# Refining a minibinder against CbpM

The target is the chaperone modulatory protein CbpM from Burkholderiales, possibly a single domain of it.

Target sequence: MAFSNPPSSVRRHFTVEAELLDRDALDIESLAHTCSVSAEWVVERVESGLLGAESEGGGRAAWRFTSTQVVRARRIARLERDMDANPELAALVSDLVEEVQALRRQLHGS

Starting minibinder: MLSDEEIEEIVKKKLKKYMGGVKNFDNIVAYMSEIVKELNKLPPEGTEKLKKQLERLKEKKEKAKSPRYKQLLEVEIEIIEALLEYVEKS

Computed backbone of the complex, before any changes:
């Protein structure tokens, strides 16, 4: 609970790690549903390194996807569907979007 | 500052080198070009942060497992390098 936003936060100290929120993260099936793809679509892209997943070491069933990873997965799925992009090209476009967004946050956050 | 047309040509040229023949090539070039235009608008402090992101991309490329994805990361790196080269000459 090192970081916090806690002024209020001593909110149970929330368990900085626990609160980040494994409980809000999606599993494979929920991510697949959100992206309108199969679970196998998700597995293939995590295994090829195009999507990230959080893992507790229990194999595919233990994968969890943070909101950032969900947004990326949705973008990749849309690019594949709407533009017939192959997965690697969709990942490239998503990388570029993420770089721009990260830089904008760094500049505006300052 | 690069013009919108110059950005589109850079993106098209770099992507065509690798992905010529991709079915939706022009649509993908247009989408990527809009994103690159955002990078073209960065103030000087953003340029330094972009240089650091470029180093992270190079590390990502070295670690990537898929040869096709490695090649595409090289395209992204080349686009960003072209943008930075122009800024440094200005």
């Amino acid at each position: 609970m090192a970081f916090s936003n806690p002024p209020s936060s001593v909110r149970r100290h929330f368990t900085v790690e626990a609160e980040l929120l494994d409980r809000d993260a999606l599993d494979i099936e929920s991510l697949a549903h959100t992206c309108s793809v199969s679970a196998e679509w998700v597995v293939e892209r995590v295994e090829s390194g195009l999507l990230g997943a959080e893992s507790e070491g229990g194999g595919r069933a233990a994968w969890r996807f943070t909101s950032t990873q969900v947004v990326r997965a949705r973008r990749i799925a849309r690019l594949e569907r709407d533009m017939d992009a192959n997965p690697e090209l969709a990942a490239l476009v998503s990388d570029l979007v993420e770089e721009v967004q990260a830089l904008r946050r760094q500049l505006h956050g300052s | 500052m690069l013009s919108d047309e110059e950005i589109e040509e850079i993106v098209k040229k770099k992507l065509k080198k690798y992905m010529g023949g991709v079915k939706n090539f022009d649509n993908i070039v247009a989408y990527m070009s809009e994103i690159v235009k955002e990078l073209n608008k960065l103030p000087p402090e953003g340029t330094e942060k972009l240089k650091k992101q470029l180093e992270r991309l190079k590390e990502k490329k070295e670690k990537a497992k898929s040869p096709r994805y490695k090649q595409l990361l090289e395209v992204e790196i080349e686009i960003i390098e072209a943008l930075l080269e122009y800024v440094e000459k200005s």

Every structure and effect described here comes from computational prediction, and no binding was measured.

## Helix 4 and the loop before it

Step 1 is R68M/L72H. The binder's Arg68 forms a salt bridge with target Glu88, and its Leu72 rests against target Glu88, Leu89 and Leu92. The variant is a poorer predicted binder and is dropped. It cannot be placed reliably on the target. Losing a charge pair or putting a polar ring beside leucines could each be responsible.

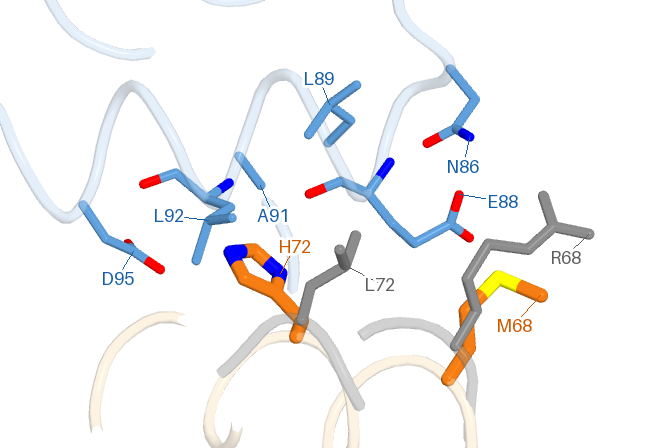
R68M/L72H laid onto the earlier pose near target Glu88, Leu89 and Leu92, with old side chains gray, new ones orange and target residues blue. In every panel, a dashed line is a polar contact in that particular model; the text follows the consensus of the predictions, so the two can differ.

Step 2 tries Y69A/L73F. Binder Tyr69 lies against target Leu50 and Ala91 and hydrogen-bonds to Asp95, which binder Leu73 only grazes. This too is a poorer predicted binder. Neither new residue keeps a stable contact, and binder Ile35 loses target Val100. Alanine probably leaves a gap, though the phenylalanine may share the blame.

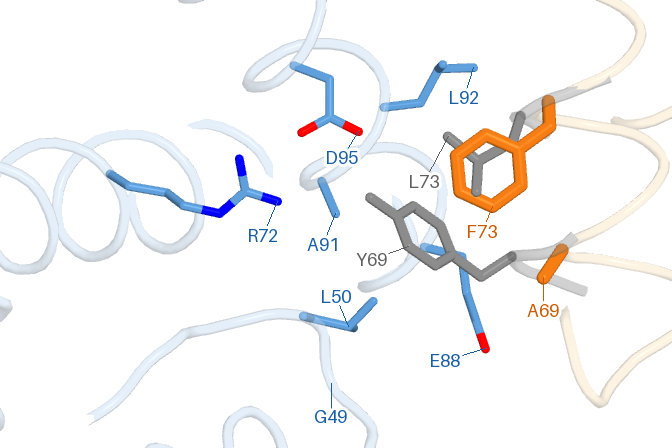
Y69A/L73F near target Leu50, Ala91, Leu92 and Asp95.

In step 3, E45L/Y69I replaces the same tyrosine along with binder Glu45, which brushes target Leu107. The result is a far poorer predicted binder, with no dependable placement. Isoleucine offers neither a ring nor a hydrogen bond, but the two edits cannot be separated here.

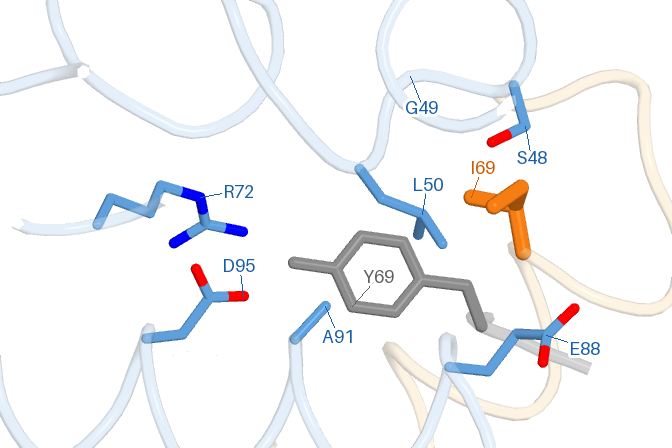
Y69I near target Leu50, Ala91 and Asp95.

Step 4, Y69W, changes only that tyrosine, the partner of target Leu50, Ala91 and Asp95. It gives a comparable predicted binder, so Tyr69 stays. Tryptophan touches all these residues plus Glu88 and Leu92, but lacks the hydrogen bond, and binder Gln53 loses target Glu99. Broader aromatic packing may offset those losses.

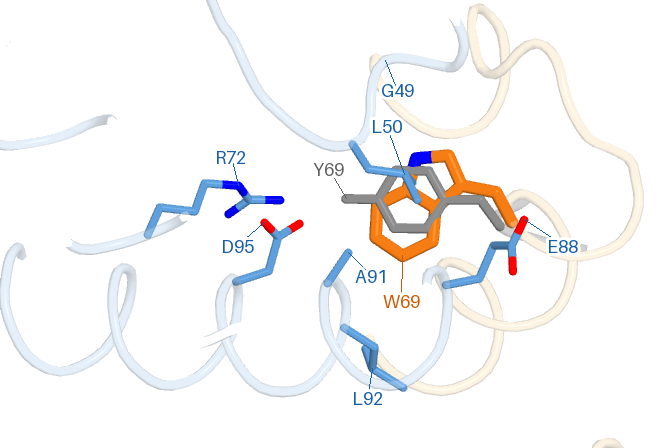
Y69W among target Leu50, Glu88, Ala91, Leu92 and Asp95.

Step 5 makes S66N in the binder loop before helix 4, where serine has no lasting contact with the target. The variant is a better predicted binder and becomes the working design. Asn66 leans on target Glu88 and hydrogen-bonds to it, probably because its longer amide side chain reaches a carboxylate that serine cannot.

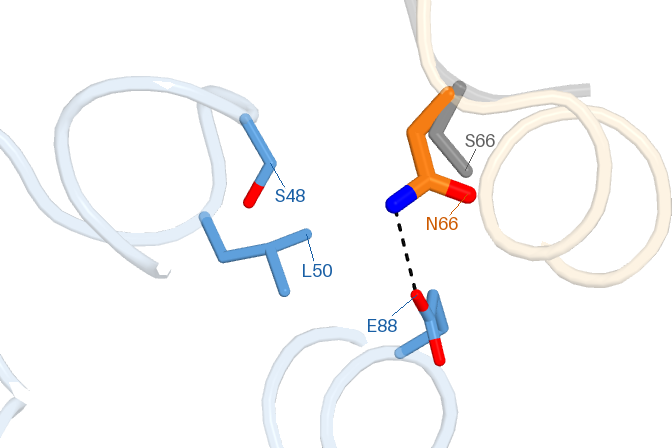
S66N near target Ser48, Leu50 and Glu88.

Step 6 is R68M/L72A. Binder Arg68 now touches target Glu88 without a salt bridge, while Leu72 still meets Glu88, Leu89 and Leu92. As a predicted binder, the variant is about level with the working design and is not kept. Both new residues touch only Glu88. With Asn66 present, neither the arginine's charge nor the leucine's bulk seems essential.

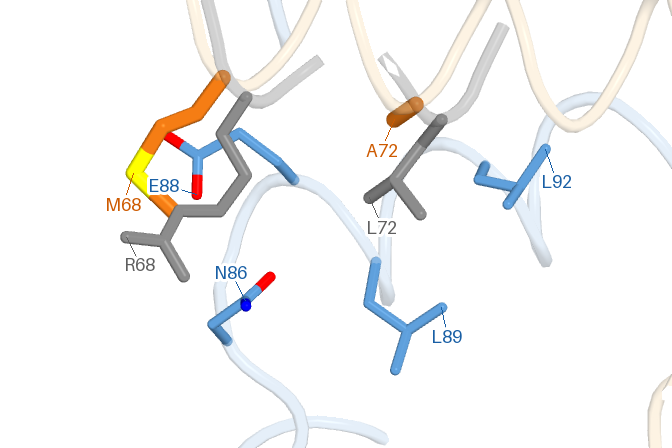
R68M/L72A near target Glu88, Leu89 and Leu92.

## Helices 3 and 4

Step 7 tries Q53E/E76S. Binder Gln53 hydrogen-bonds to target Glu99, and binder Glu76 lies against target Leu92 and Leu96, close to the acidic Asp95 and Glu99. A poorer predicted binder results. Glu53 touches target Leu103 and hydrogen-bonds to Gln106, but sets a negative charge beside Glu99. Ser76 keeps only Leu96. The new repulsion and reduced packing may outweigh the removal of the old repulsion.

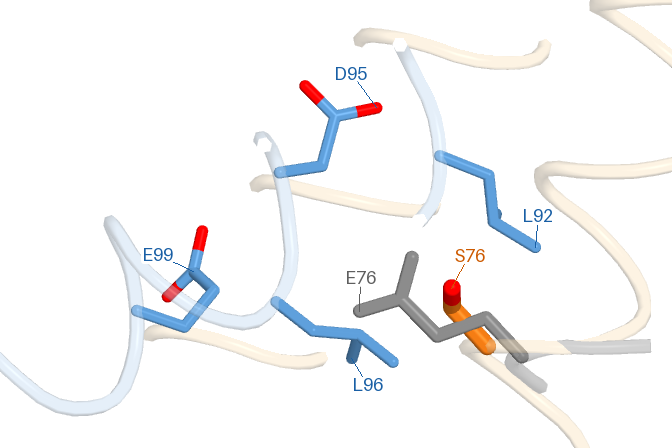
E76S near target Leu92, Asp95, Leu96 and Glu99.

Step 8, K49E, reverses the charge of a binder lysine lying along target Gln106 and Leu107. The variant is neither a better nor a poorer predicted binder, and Lys49 stays. Glu49 keeps Gln106 but not Leu107, while binder Gln53 gains target Leu103. Charge seems to matter little at this edge.

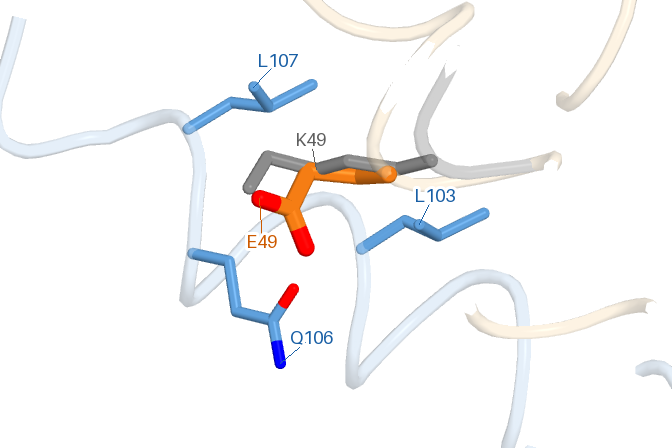
K49E near target Leu103, Gln106 and Leu107.

Step 9 tests L73F alone, at a binder leucine that now touches target Leu92. This is a far poorer predicted binder. Phe73 finds no stable partner, and binder Lys60 loses its salt bridge to target Asp95. The ring may be too bulky to let the helices sit as before.

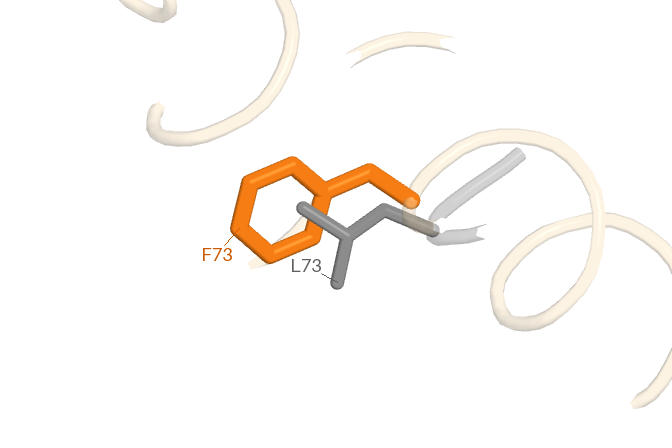
L73F with the old binder laid onto the new pose, and no target residue close enough to draw.

Step 10 isolates Y69I. Binder Tyr69 currently contacts target Leu50, Glu88, Ala91 and Leu92 and hydrogen-bonds to Asp95. The edit yields a poorer predicted binder. Ile69 reaches only Leu50, and the Lys60 salt bridge again disappears. Since tryptophan is tolerated, the site apparently needs a large ring, and hydrophobicity alone is not enough.

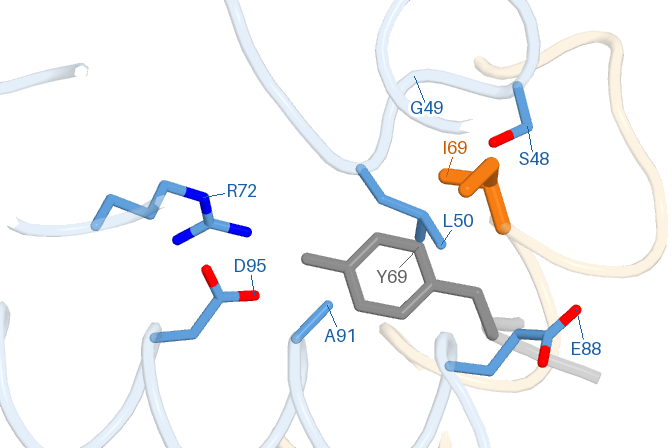
Y69I near target Leu50, Glu88, Ala91 and Asp95.

## Helix 2 and the target's hydrophobic stripe

Step 11 is E38K. Binder Glu38 touches target Val100, and its initial salt bridge with target Arg104 is absent from the working design. The variant is a better predicted binder and is carried forward. Lys38 keeps Val100 but brings a positive charge near Arg104, so the contacts do not explain the gain.

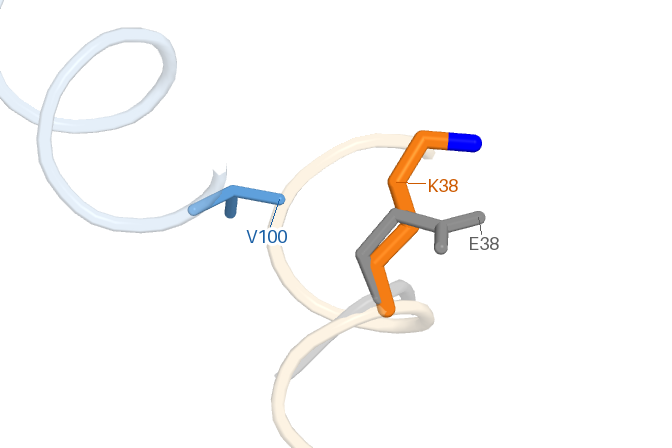
E38K beside target Val100.

Step 12 applies L72A alone, trimming the binder side chain that meets target Glu88, Leu89 and Leu92. It is much the same as a predicted binder, and Leu72 is retained. Alanine loses Leu89, but binder Met32 and Val75 now reach target Leu92, and the binder's Leu50 reaches target Leu103. Neighbors seem to compensate for the lost bulk.

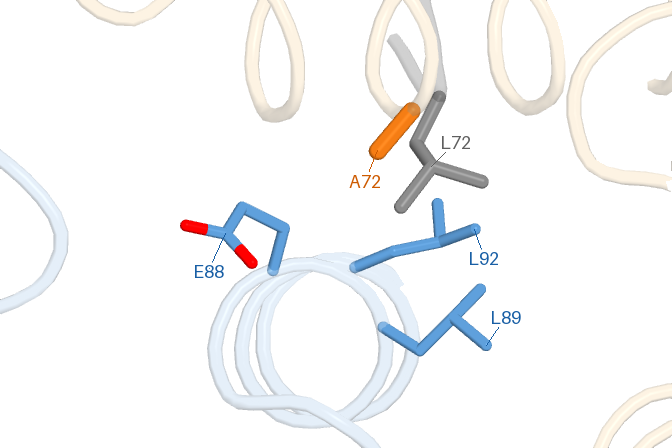
L72A near target Glu88, Leu89 and Leu92.

Step 13, L15F/L73Y, enlarges two binder leucines. Leu15 skims target Leu89, and Leu73 skims target Leu92 and Asp95. The pair makes a far poorer predicted binder, with no trustworthy position on the target. Given step 9, the ring at 73 is the likelier cause.

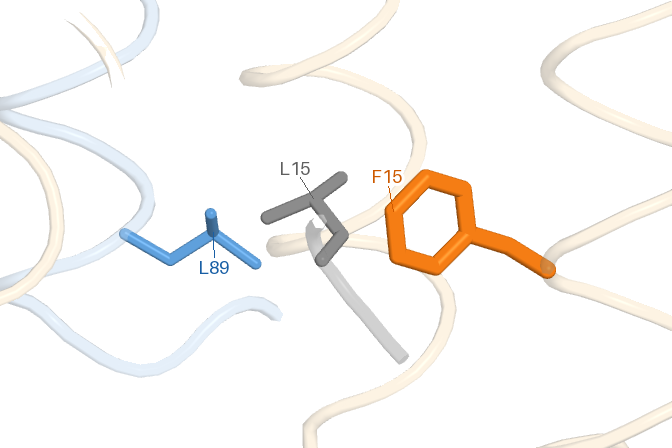
L15F laid onto the earlier pose beside target Leu89.

In step 14, the edits are Y31L/L57F. Binder Tyr31 covers target Leu79, Met83 and Val93, while binder Leu57 just reaches target Glu99. The variant is a poorer predicted binder. Leu31 loses Leu79, and Phe57 lies against target Asp95 and Glu99. Plausibly, the pair gives up good hydrophobic packing for a poor match between a ring and acidic groups.

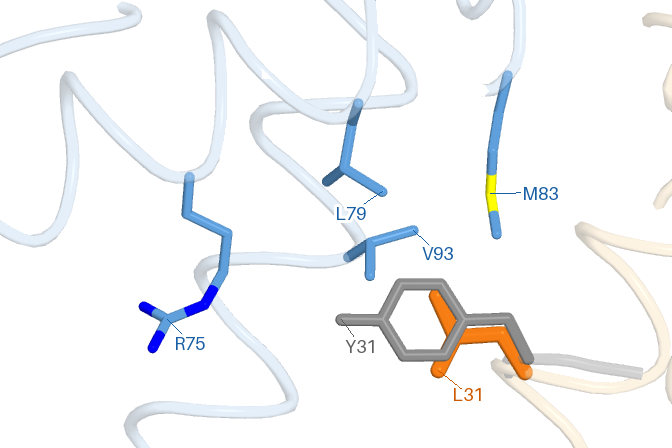
Y31L near target Arg75, Leu79, Met83 and Val93.

Step 15 tries L72W, again at the binder leucine facing target Glu88, Leu89 and Leu92. Out comes a far poorer predicted binder. Trp72 holds only Leu92. A site that accepts leucine or alanine probably has too little room for tryptophan.

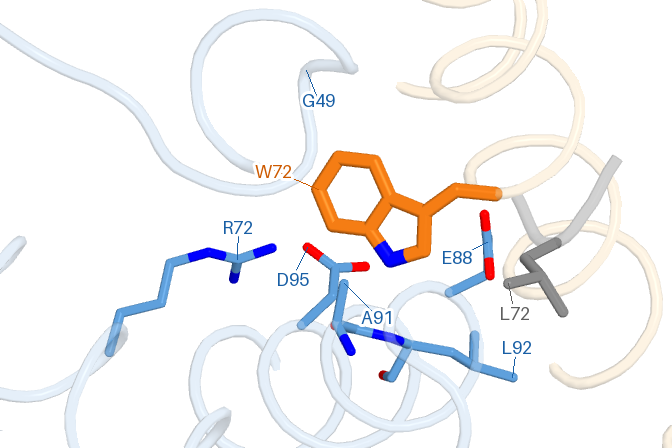
L72W near target Glu88, Ala91 and Leu92, with the old binder laid onto the new pose.

Step 16 is I35T/N66F. Binder Ile35 sits against target Leu96, Val97 and Val100, and binder Asn66 hydrogen-bonds to target Glu88. This is also a far poorer predicted binder. Thr35 keeps the same neighbors, but Phe66 turns to target Glu47, Ser48 and Gly49, and binder Tyr69 loses Glu88 and Ala91. Both the missing hydrogen bond and a hydroxyl among nonpolar residues could contribute.

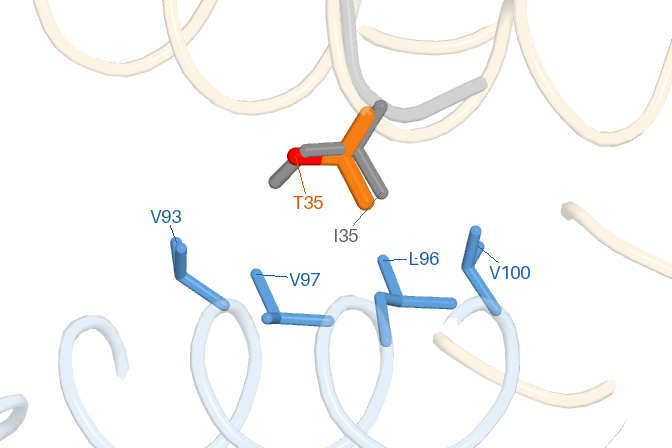
I35T near target Leu96, Val97 and Val100.

## Around target Leu92 and Met83

Step 17 combines L15F/E76A. Binder Leu15 has only a glancing contact with target Leu89, and binder Glu76 touches target Leu92 and Leu96 near Asp95 and Glu99. The variant is a better predicted binder and takes over as the working design. Phe15 and Ala76 both meet Leu92, as does binder Leu73. Filling space and removing an acid from an acidic neighborhood may both help, though neither edit is tested alone.

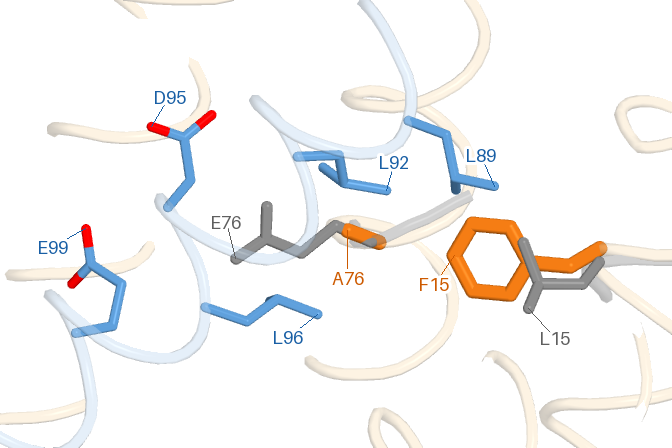
L15F/E76A near target Leu89, Leu92, Asp95, Leu96 and Glu99.

Step 18 tries N24F/Y69N. Binder Asn24 touches target Met83 and hydrogen-bonds to its backbone. Binder Tyr69 contacts target Leu50, Glu88 and Ala91 and hydrogen-bonds to Asp95. The result is a far poorer predicted binder whose placement is uncertain. Losing the ring at 69 fits the earlier pattern, but Phe24 also lacks a side-chain hydrogen-bond donor.

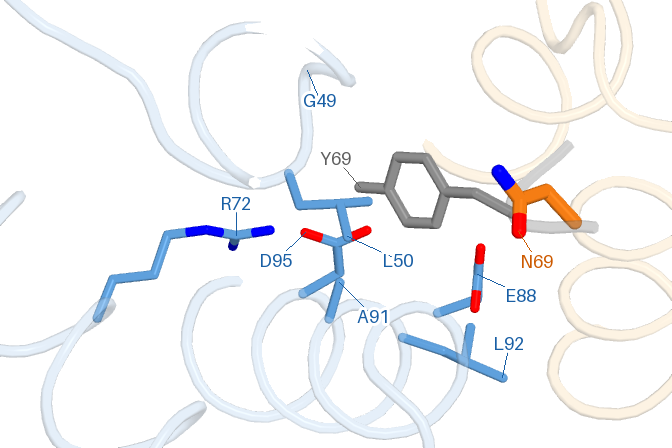
Y69N near target Leu50, Glu88, Ala91 and Asp95.

Step 19 is N24R/I35L, changing the binder asparagine bonded to target Met83 and the isoleucine now touching target Leu96 and Val97. It gives a better predicted binder, and both edits are kept. Arg24 stays against Met83 and hydrogen-bonds to the backbone of target Asp82, while Leu35 adds Val100. The longer donor, the reshaped hydrophobic side chain or both may account for the gain.

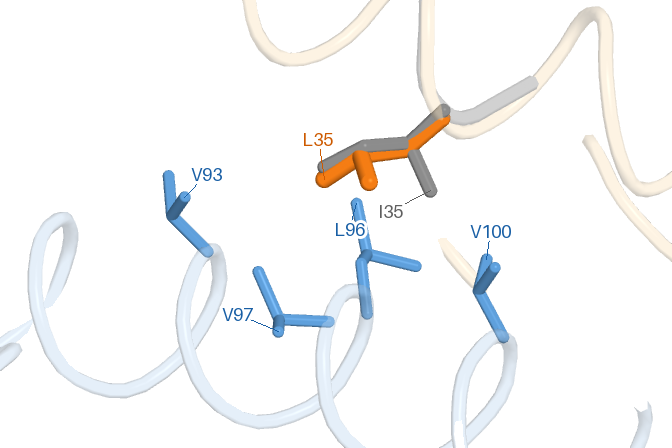
I35L near target Leu96, Val97 and Val100.

## What the target wants

The best design carries L15F/N24R/I35L/E38K/S66N/E76A. It is a far better predicted binder than the starting design, with a confidently modelled interface.

Final sequence: MLSDEEIEEIVKKKFKKYMGGVKRFDNIVAYMSELVKKLNKLPPEGTEKLKKQLERLKEKKEKAKNPRYKQLLEVAIEIIEALLEYVEKS

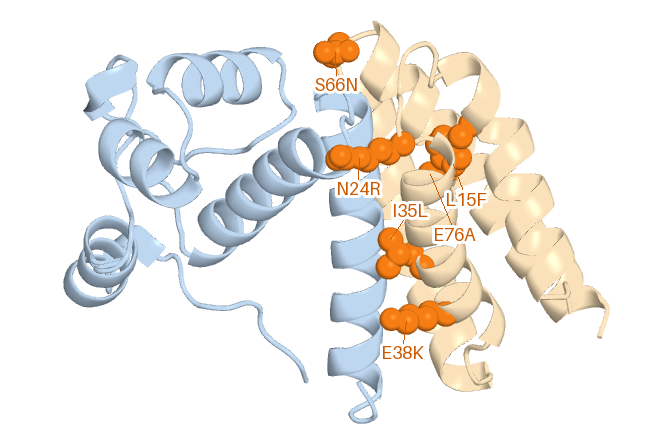
The final complex, with the target pale blue, the binder pale orange and the changed side chains as orange spheres.

The predictions favor nonpolar cover for the target's stripe of Leu79, Met83, Leu89, Leu92, Val93, Leu96, Val97, Val100 and Leu103. Binder Ile28, Tyr31, Met32, Leu35 and Leu39 supply much of it, joined by Phe15, Leu50, Leu72 and Leu73.

Side-chain size matters along binder helix 4. Position 69 favors a large aromatic, tyrosine or tryptophan, against target Leu50 and Ala91. Position 72 accepts leucine or alanine, and 73 does best as leucine among the residues tried. Large rings at 72 or 73 are best avoided.

Around the stripe, the predictions favor hydrogen-bond donors and complementary charge. The clearest case is binder Asn66 with target Glu88. The best design also pairs binder Arg24 with the backbone of target Asp82, and binder Lys60 with target Asp95. Acids at binder positions 53 and 76, near target Asp95 and Glu99, look unhelpful, although that evidence comes from paired edits. Charge is an imperfect guide, however, since lysine is favored at binder position 38 despite lying near target Arg104.